Designing a minibinder against YhbY

How can a small protein hold on to a surface where acidic and basic side chains lie close together, with only modest nonpolar patches between them? A charge that suits one neighbor may repel the next, and covering a polar group costs it contact with water. This is the problem posed by a site on YhbY, a gammaproteobacterial RNA-binding protein involved in ribosome assembly.

The target sequence is: MTATAKPLSEKQKKHLRGLAHALAPVSHLGNAGVTDAFLAELETTLAHHELIKLKVLAPDRTQRDTTIETLVERTGAIVITRIGNIAVLYRPNPGGPQLELPEN

The starting binder, a helical miniprotein, is: DDDDDDEEDRRFVRRLLRDVKRLIRRIRRASKMSKREARRSAYRVVGFAREELYRRGVKNDKLIRRFFRAAYSFVEREVKKIQ

Modelled complex:
């Protein structure tokens, strides 16, 4: 299973967190929740950018965390960090990763 | 700008979606799994299809979004049929 094959090293996560500091959120997940339309849009966003910030608006922390877990399950993305209602997701493009990661 | 390449991609994606749906139905029908386990297995199938889609080099974003929207919807409809 590609999403669980090998976790990122701590060095690789640190690298991605550094890159993420400069990013603006690319989309918002609002009151409608995780819809098929949202997931389809997120799919192409991840394929093109690999590392993204997503604003997850939820009534409380528990629902926000559940929403993020759903996104991970559906897309296979890895959560790099969470900052308030911002989730940073990473998924290398299976056709060829574009972001260079440090080796370990 | 070759229309033949776009038509080949559309045919590939159509076949891929058909195969994904067939495998997800098999998971539902053969499963003694909980809804949670069946959903997890179904999204693994979607993940393998994602790999095939991008390795094939399909570039049409509208076609890709249509594929995943259909696949996600189908998973949830089939999982709902499990007790």
């Amino acid at each position: 299973m590609t999403a669980t094959a090998k976790p990122l090293s701590e060095k690789q996560k640190k690298h991605l967190r550094g890159l993420a500091h400069a990013l603006a959120p690319v989309s918002h997940l609002g009151n409608a929740g995780v819809t098929d339309a949202f997931l389809a849009e997120l799919e192409t966003t991840l394929a093109h950018h690999e590392l993204i910030k997503l604003k997850v608006l939820a009534p409380d922390r528990t629902q926000r965390d559940t929403t993020i877990e759903t996104l991970v399950e559906r897309t296979g993305a890895i959560v790099i960090t969470r900052i308030g209602n911002i989730a940073v997701l990473y998924r290398p493009n299976p056709g060829g990763p574009q972001l260079e990661l440090p080796e370990n | 700008d070759d229309d033949d390449d776009d038509e080949e991609d559309r045919r590939f994606v159509r076949r891929l979606l058909r195969d994904v749906k067939r495998l997800i139905r098999r998971i539902r029908r053969a499963s003694k799994m909980s809804k949670r386990e069946a959903r997890r297995s179904a999204y693994r199938v979607v993940g393998f299809a994602r790999e095939e889609l991008y390795r094939r080099g399909v570039k049409n974003d509208k076609l890709i979004r249509r594929f995943f929207r259909a696949a996600y919807s189908f998973v949830e409809r089939e999982v709902k049929k499990i007790q």

Nothing here is measured: the structures are predicted, and every statement about binding is inferred from them. The site spans the target's helical residues from Asp36 to His48 and from Glu73 to Thr75, plus a loop from Arg91 to Gly96. Each mutant is made from the running best, initially the starting binder, and compared with it.

What does Y54E do, given that Tyr54 in the binder's second helix hydrogen-bonds to target Glu43 and lies against Ala47 and Pro94? Predicted binding is greatly reduced. The mutant has no reliable bound position. Glutamate gives up the ring's surface and brings a negative charge near Glu43, and both probably contribute.

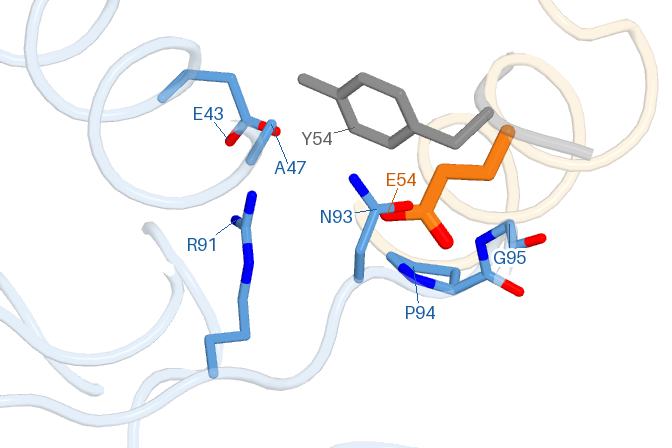
Y54E is overlaid on the earlier pose near target Glu43, Ala47 and Pro94, with the old side chain gray, the new one orange and target residues blue. Only one of the repeated predictions is pictured each time, with dashes for its possible hydrogen bonds; some don't hold up in repeat predictions, and the text doesn't count them.

In the binder's third helix, Arg65 lies across target Ala40, Glu41 and Thr44, forming a salt bridge to Glu41 and a hydrogen bond to Thr44, while Tyr72 rests on target Leu39 and Arg74. How does R65A+Y72F fare? Computed binding goes down. Phe72 keeps the tyrosine's neighbors, but Ala65 only grazes Ala40. Losing the arginine's reach and charge is the likelier cause, though the substitutions are not separated.

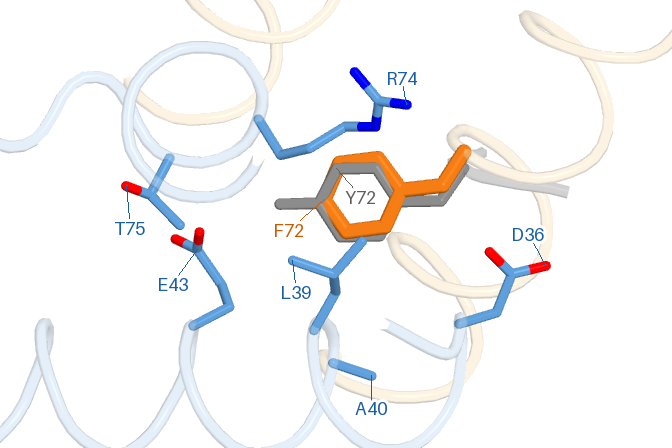
Y72F is shown with target Leu39, Glu43 and Arg74.

Binder Arg55, in the second helix, only brushes Pro94 and Gly95 of the target loop. What follows from R55W? The substitution is expected to hurt badly. No dependable complex emerges, a result that such faint original contacts do not explain.

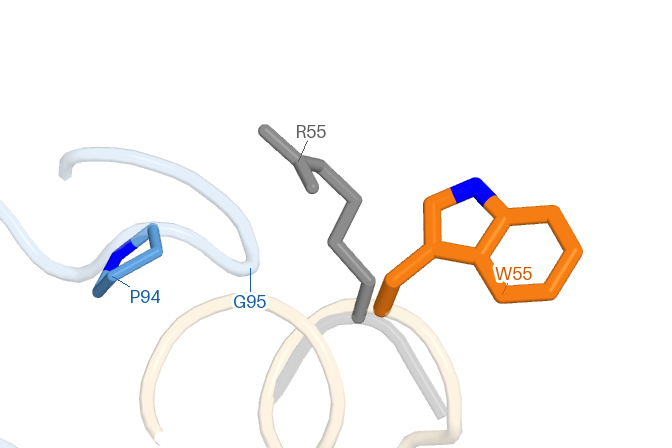
R55W is overlaid on the earlier pose beside target Pro94 and Gly95.

Binder Arg44 scarcely reaches target Met1. Its helix-mate Arg50 forms a salt bridge with target Glu43, hydrogen-bonds to the backbone of Arg74 and Thr75, and lies against the like-charged Arg91. What is the effect of R44V+R50W? The pair is computed to be very unfavorable. The binder's placement becomes uncertain. Tryptophan cannot reproduce Arg50's polar network, making it the natural suspect, but valine's poor fit to helices could also matter.

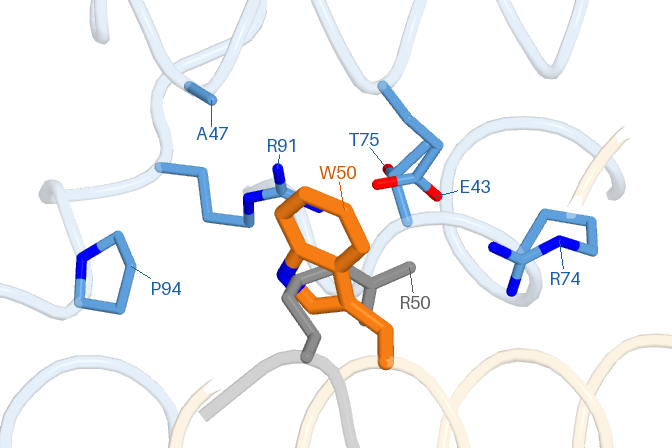
R50W is shown with target Glu43, Arg74, Thr75 and Arg91.

What happens with Y54L+Y72F, which replaces the binder tyrosine by target Glu43, Ala47 and Pro94 and the one on Leu39 and Arg74? Computed binding falls sharply. Leu54 retains only Pro94, Phe72 trades Arg74 for Glu43, and binder Arg65 loses its hydrogen bond to Thr44. Neither new side chain can donate a hydrogen bond to Glu43, which may leave that acid poorly satisfied.

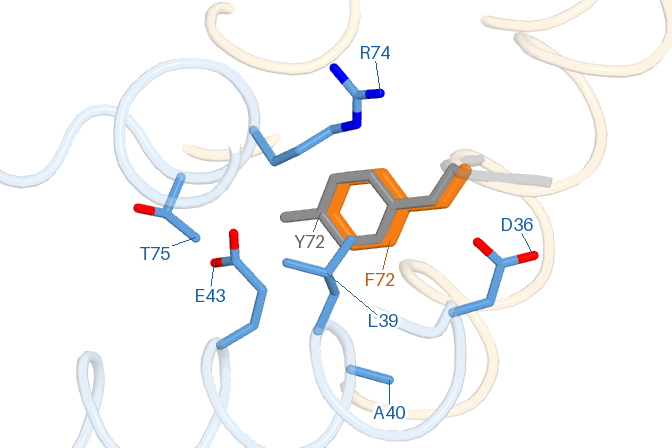
Y72F is shown among target Leu39, Glu43 and Arg74.

And Y54A alone, which trims the binder's ring away from target Glu43, Ala47 and Pro94? Predicted binding is reduced. Ala54 touches only Pro94, and Arg65 again loses its bond to Thr44, but binder Tyr72 now hydrogen-bonds to Glu43. That compensation, impossible with Phe72, may explain why the drop is smaller than for Y54L+Y72F. Alanine also avoids the repulsion that glutamate would bring.

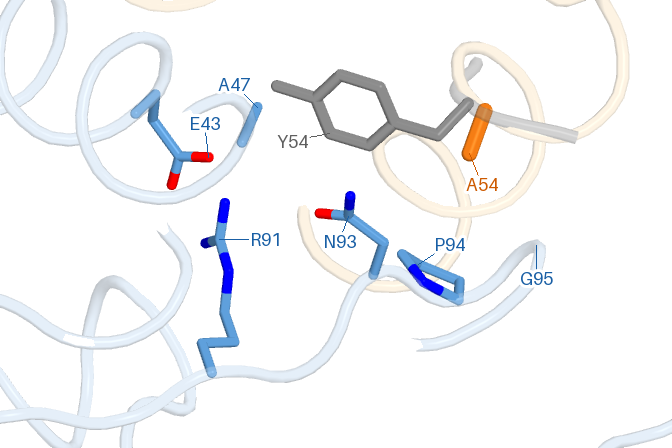
Y54A is shown with target Glu43, Ala47 and Pro94.

How does R55E behave, reversing the charge of the binder residue that skims target Pro94 and Gly95? It is expected to hurt a great deal. The mutant finds no convincing placement. Since tryptophan does likewise, Arg55 may support the binder's own structure or its charge balance with the target; direct contacts offer no answer.

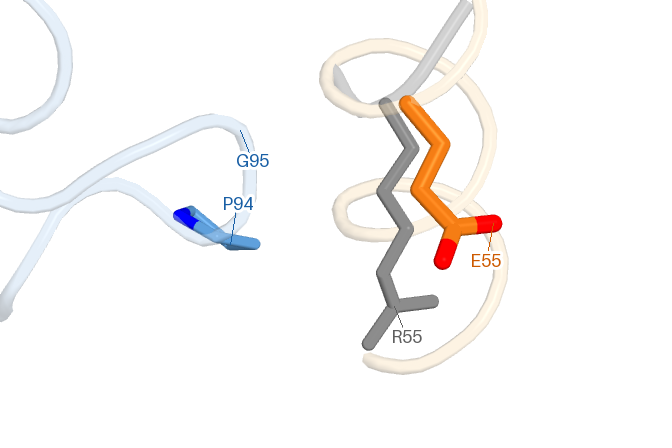
R55E is overlaid on the earlier pose next to target Pro94 and Gly95.

Phe68, in the binder's third helix, lies against target Glu43. What does F68K make of that position? Predicted binding drops steeply. No trustworthy complex is obtained. Although lysine could in principle pair with the acid, the position seems to need a broad ring more than a flexible, charged chain.

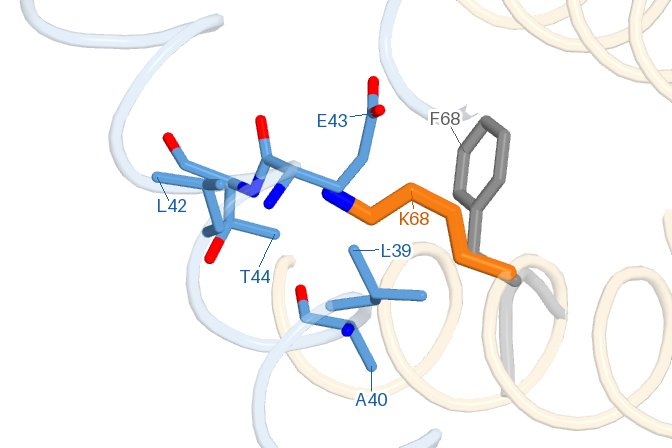
F68K is overlaid on the earlier pose near target Leu39, Ala40, Glu43 and Thr44.

Target Arg74 meets both the ring of binder Tyr43 and, through a salt bridge, binder Glu76. What comes of Y43M+E76D? The combination is computed to be strongly unfavorable. The binder has no well-defined position. Methionine lacks a flat face for the arginine and aspartate has a shorter reach, so either could loosen the hold on Arg74.

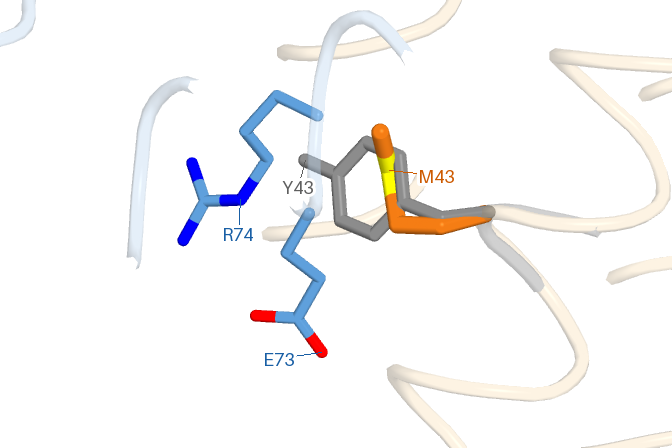
Y43M is overlaid on the earlier pose by target Glu73 and Arg74.

What about F68Y, which adds a hydroxyl to the binder ring lying on target Glu43? Predicted binding is greatly improved, and this mutant becomes the running best. Tyr68 touches Ala40 as well as Glu43. Elsewhere, binder Tyr72 gains a hydrogen bond to Glu43 and Tyr54 gains one to Asn93, while Arg50 loses some contact with Glu43, Arg74 and Thr75. The new hydroxyl shows no hydrogen bond of its own to the target, so the gain probably comes from a better-seated interface, with the ring preserved and its edge more suited to polar surroundings.

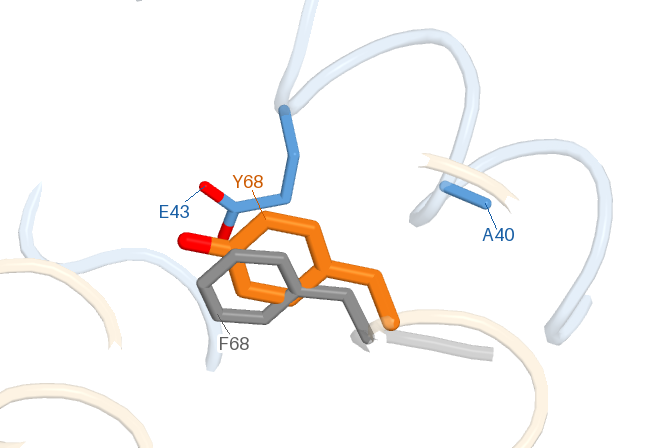
F68Y is shown with target Ala40 and Glu43.

Neither Asp3 in the binder's first helix nor Val46 in its second makes steady contact with the target. What does D3E+V46L do? Computed binding goes up, and both substitutions join F68Y in the running best. The new residues also stay off the target. However, binder Arg69 gains a salt bridge to target Asp36, and Tyr72 and Ser73 now touch it, while Tyr54 loses Ala47 and its bond to Asn93, and Arg50 loses its bond to Thr75. Glutamate and leucine generally favor helices more than the residues they replace, so an indirect structural benefit is plausible, though neither can be credited alone.

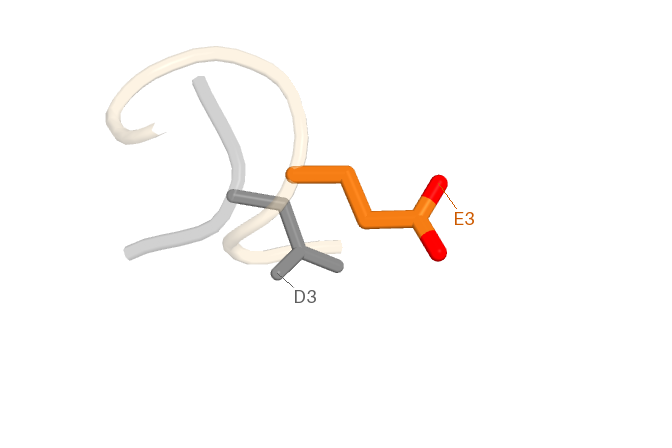
D3E is shown with no target residue close enough to draw.

Binder Arg40 just reaches target Glu73, and Arg50 still pairs with Glu43 while lying against Arg91. How does R40K+R50H compare? Predicted binding is much reduced. The complex is no longer reliably modelled. Lysine preserves a charge, whereas histidine is shorter and mostly neutral, which points tentatively to the loss of Arg50's salt bridge.

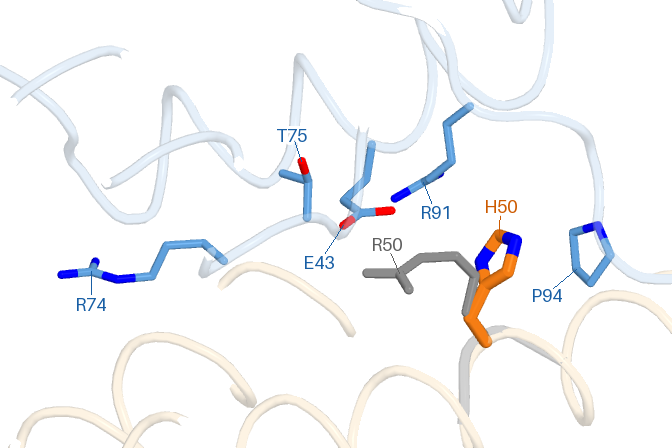
R50H is overlaid on the earlier pose near target Glu43, Thr75 and Arg91.

What results from Y43D+R50N, altering the binder's ring on target Arg74 and its salt-bridge partner for Glu43? The pair is expected to hurt severely. No credible bound arrangement appears. Aspartate might attract Arg74 but offers it no flat surface, and asparagine has neither arginine's length nor its charge; either could be responsible.

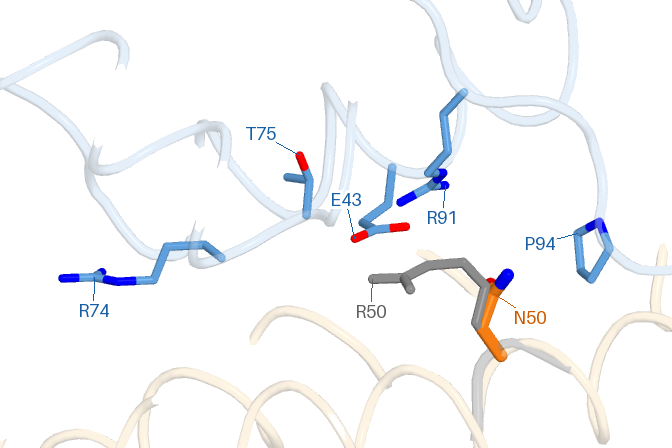
R50N is overlaid on the earlier pose with target Glu43, Arg74 and Arg91.

In the binder's third helix, Ser73 touches target Asp36, and Glu76 lies against Arg74 in a salt bridge. What is the outcome of S73A+E76Y? Computed binding goes far down. Ala73 still touches Asp36, but Tyr76 hardly meets Arg74. Binder Arg69 also loses its salt bridge to Asp36, and Asp61 its contact with Thr44. The missing charge pairs probably account for the decline, without showing which substitution matters more.

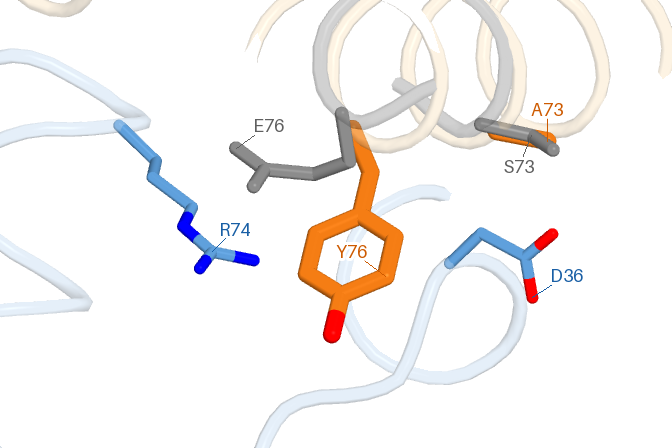
S73A+E76Y is shown with target Asp36 and Arg74.

Binder Arg65 still spans target Ala40, Glu41 and Thr44 and pairs with Glu41. What does R65M change? Predicted binding is reduced. Met65 covers the same residues but cannot form the salt bridge. With packing retained and no other substitution present, this suggests that the charge itself contributes, consistent with the earlier mutant containing Ala65.

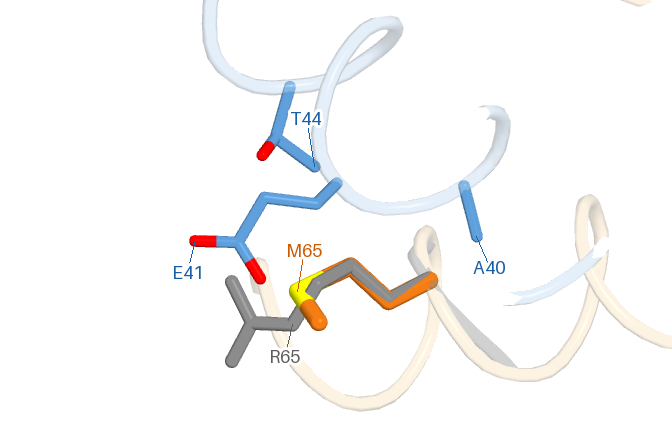
R65M is shown against target Ala40, Glu41 and Thr44.

Binder Arg50 sits between the opposite charges of target Glu43 and Arg91, and Ser73 rests on Asp36. How does R50E+S73A turn out? It is computed to be highly unfavorable. The mutant cannot be placed with confidence. Any attraction to Arg91 may be outweighed by repulsion from Glu43, although S73A, also present in another much poorer prediction, could share the blame.

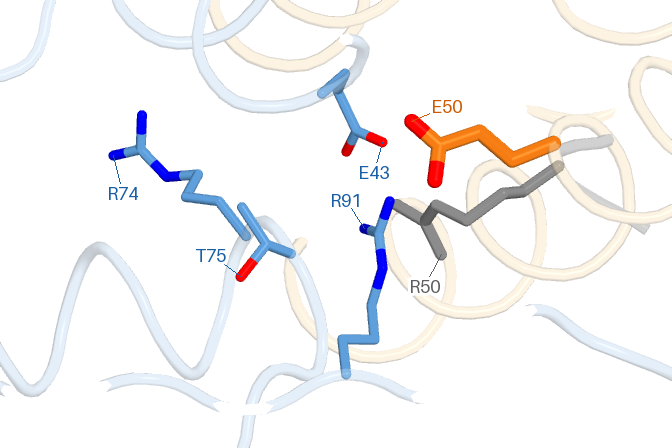
R50E is overlaid on the earlier pose among target Glu43, Thr75 and Arg91.

Binder Arg39 lies against target Glu73, near the like-charged Arg74, while Arg40 only skims Glu73. What does R39H+R40K bring? Computed binding goes down. His39 and Lys40 both make only marginal contact with Glu73; binder Tyr43 now touches it, and Asp61 loses Thr44. Any relief of repulsion from Arg74 apparently fails to offset the reduced contact, though the substitutions' shares are unknown.

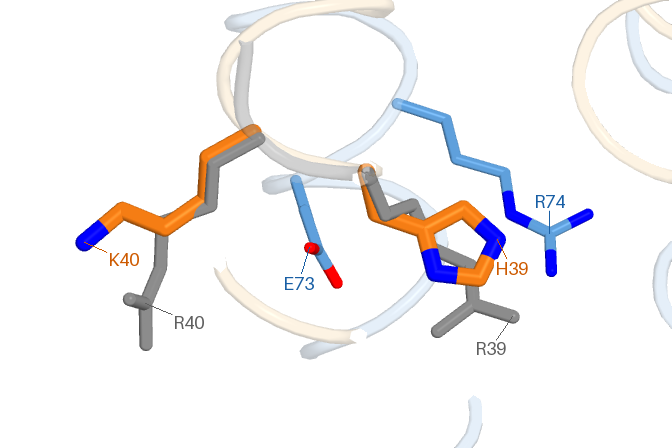
R39H+R40K is shown with target Glu73 and Arg74.

The best design overall carries D3E+V46L+F68Y. Its predicted binding is greatly improved over the start, and its interface is modelled with confidence.

Its sequence is: DDEDDDEEDRRFVRRLLRDVKRLIRRIRRASKMSKREARRSAYRVLGFAREELYRRGVKNDKLIRRFYRAAYSFVEREVKKIQ

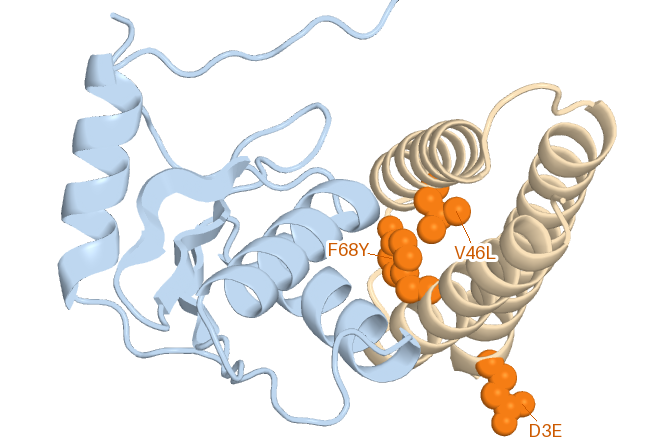
The final complex is shown with the target pale blue, the binder pale orange and the side chains that differ from the start as orange spheres.

What, then, does this target want? The predictions favor aromatic side chains with polar edges around target Glu43 and the nearby loop: binder Tyr68 over Ala40 and Glu43, Tyr72 hydrogen-bonding to Glu43 and the Arg74 backbone, and Tyr54 against Asn93, Pro94 and Gly95. The evidence is clearest at position 68, where tyrosine outperforms phenylalanine and lysine falls far behind.

Around these rings, the predictions favor long side chains of matching charge: binder Arg65 for target Glu41, Arg50 for Glu43, Arg69 for Asp36, and Glu76 for Arg74, which Tyr43 also contacts. Of these, only Arg65 is tested alone, and Arg69 is never varied. Nor are binder Asp61 and Ile64, which cover target Thr44, with Asp61 also bonding to His48.

The models argue against putting acids near target Glu43, shrinking Tyr54, or giving up salt bridges for neutral side chains. They also caution against treating peripheral residues as free to change: Arg55 appears important despite minimal contact, and Glu3 and Leu46 together improve predicted binding without any steady contact with the target.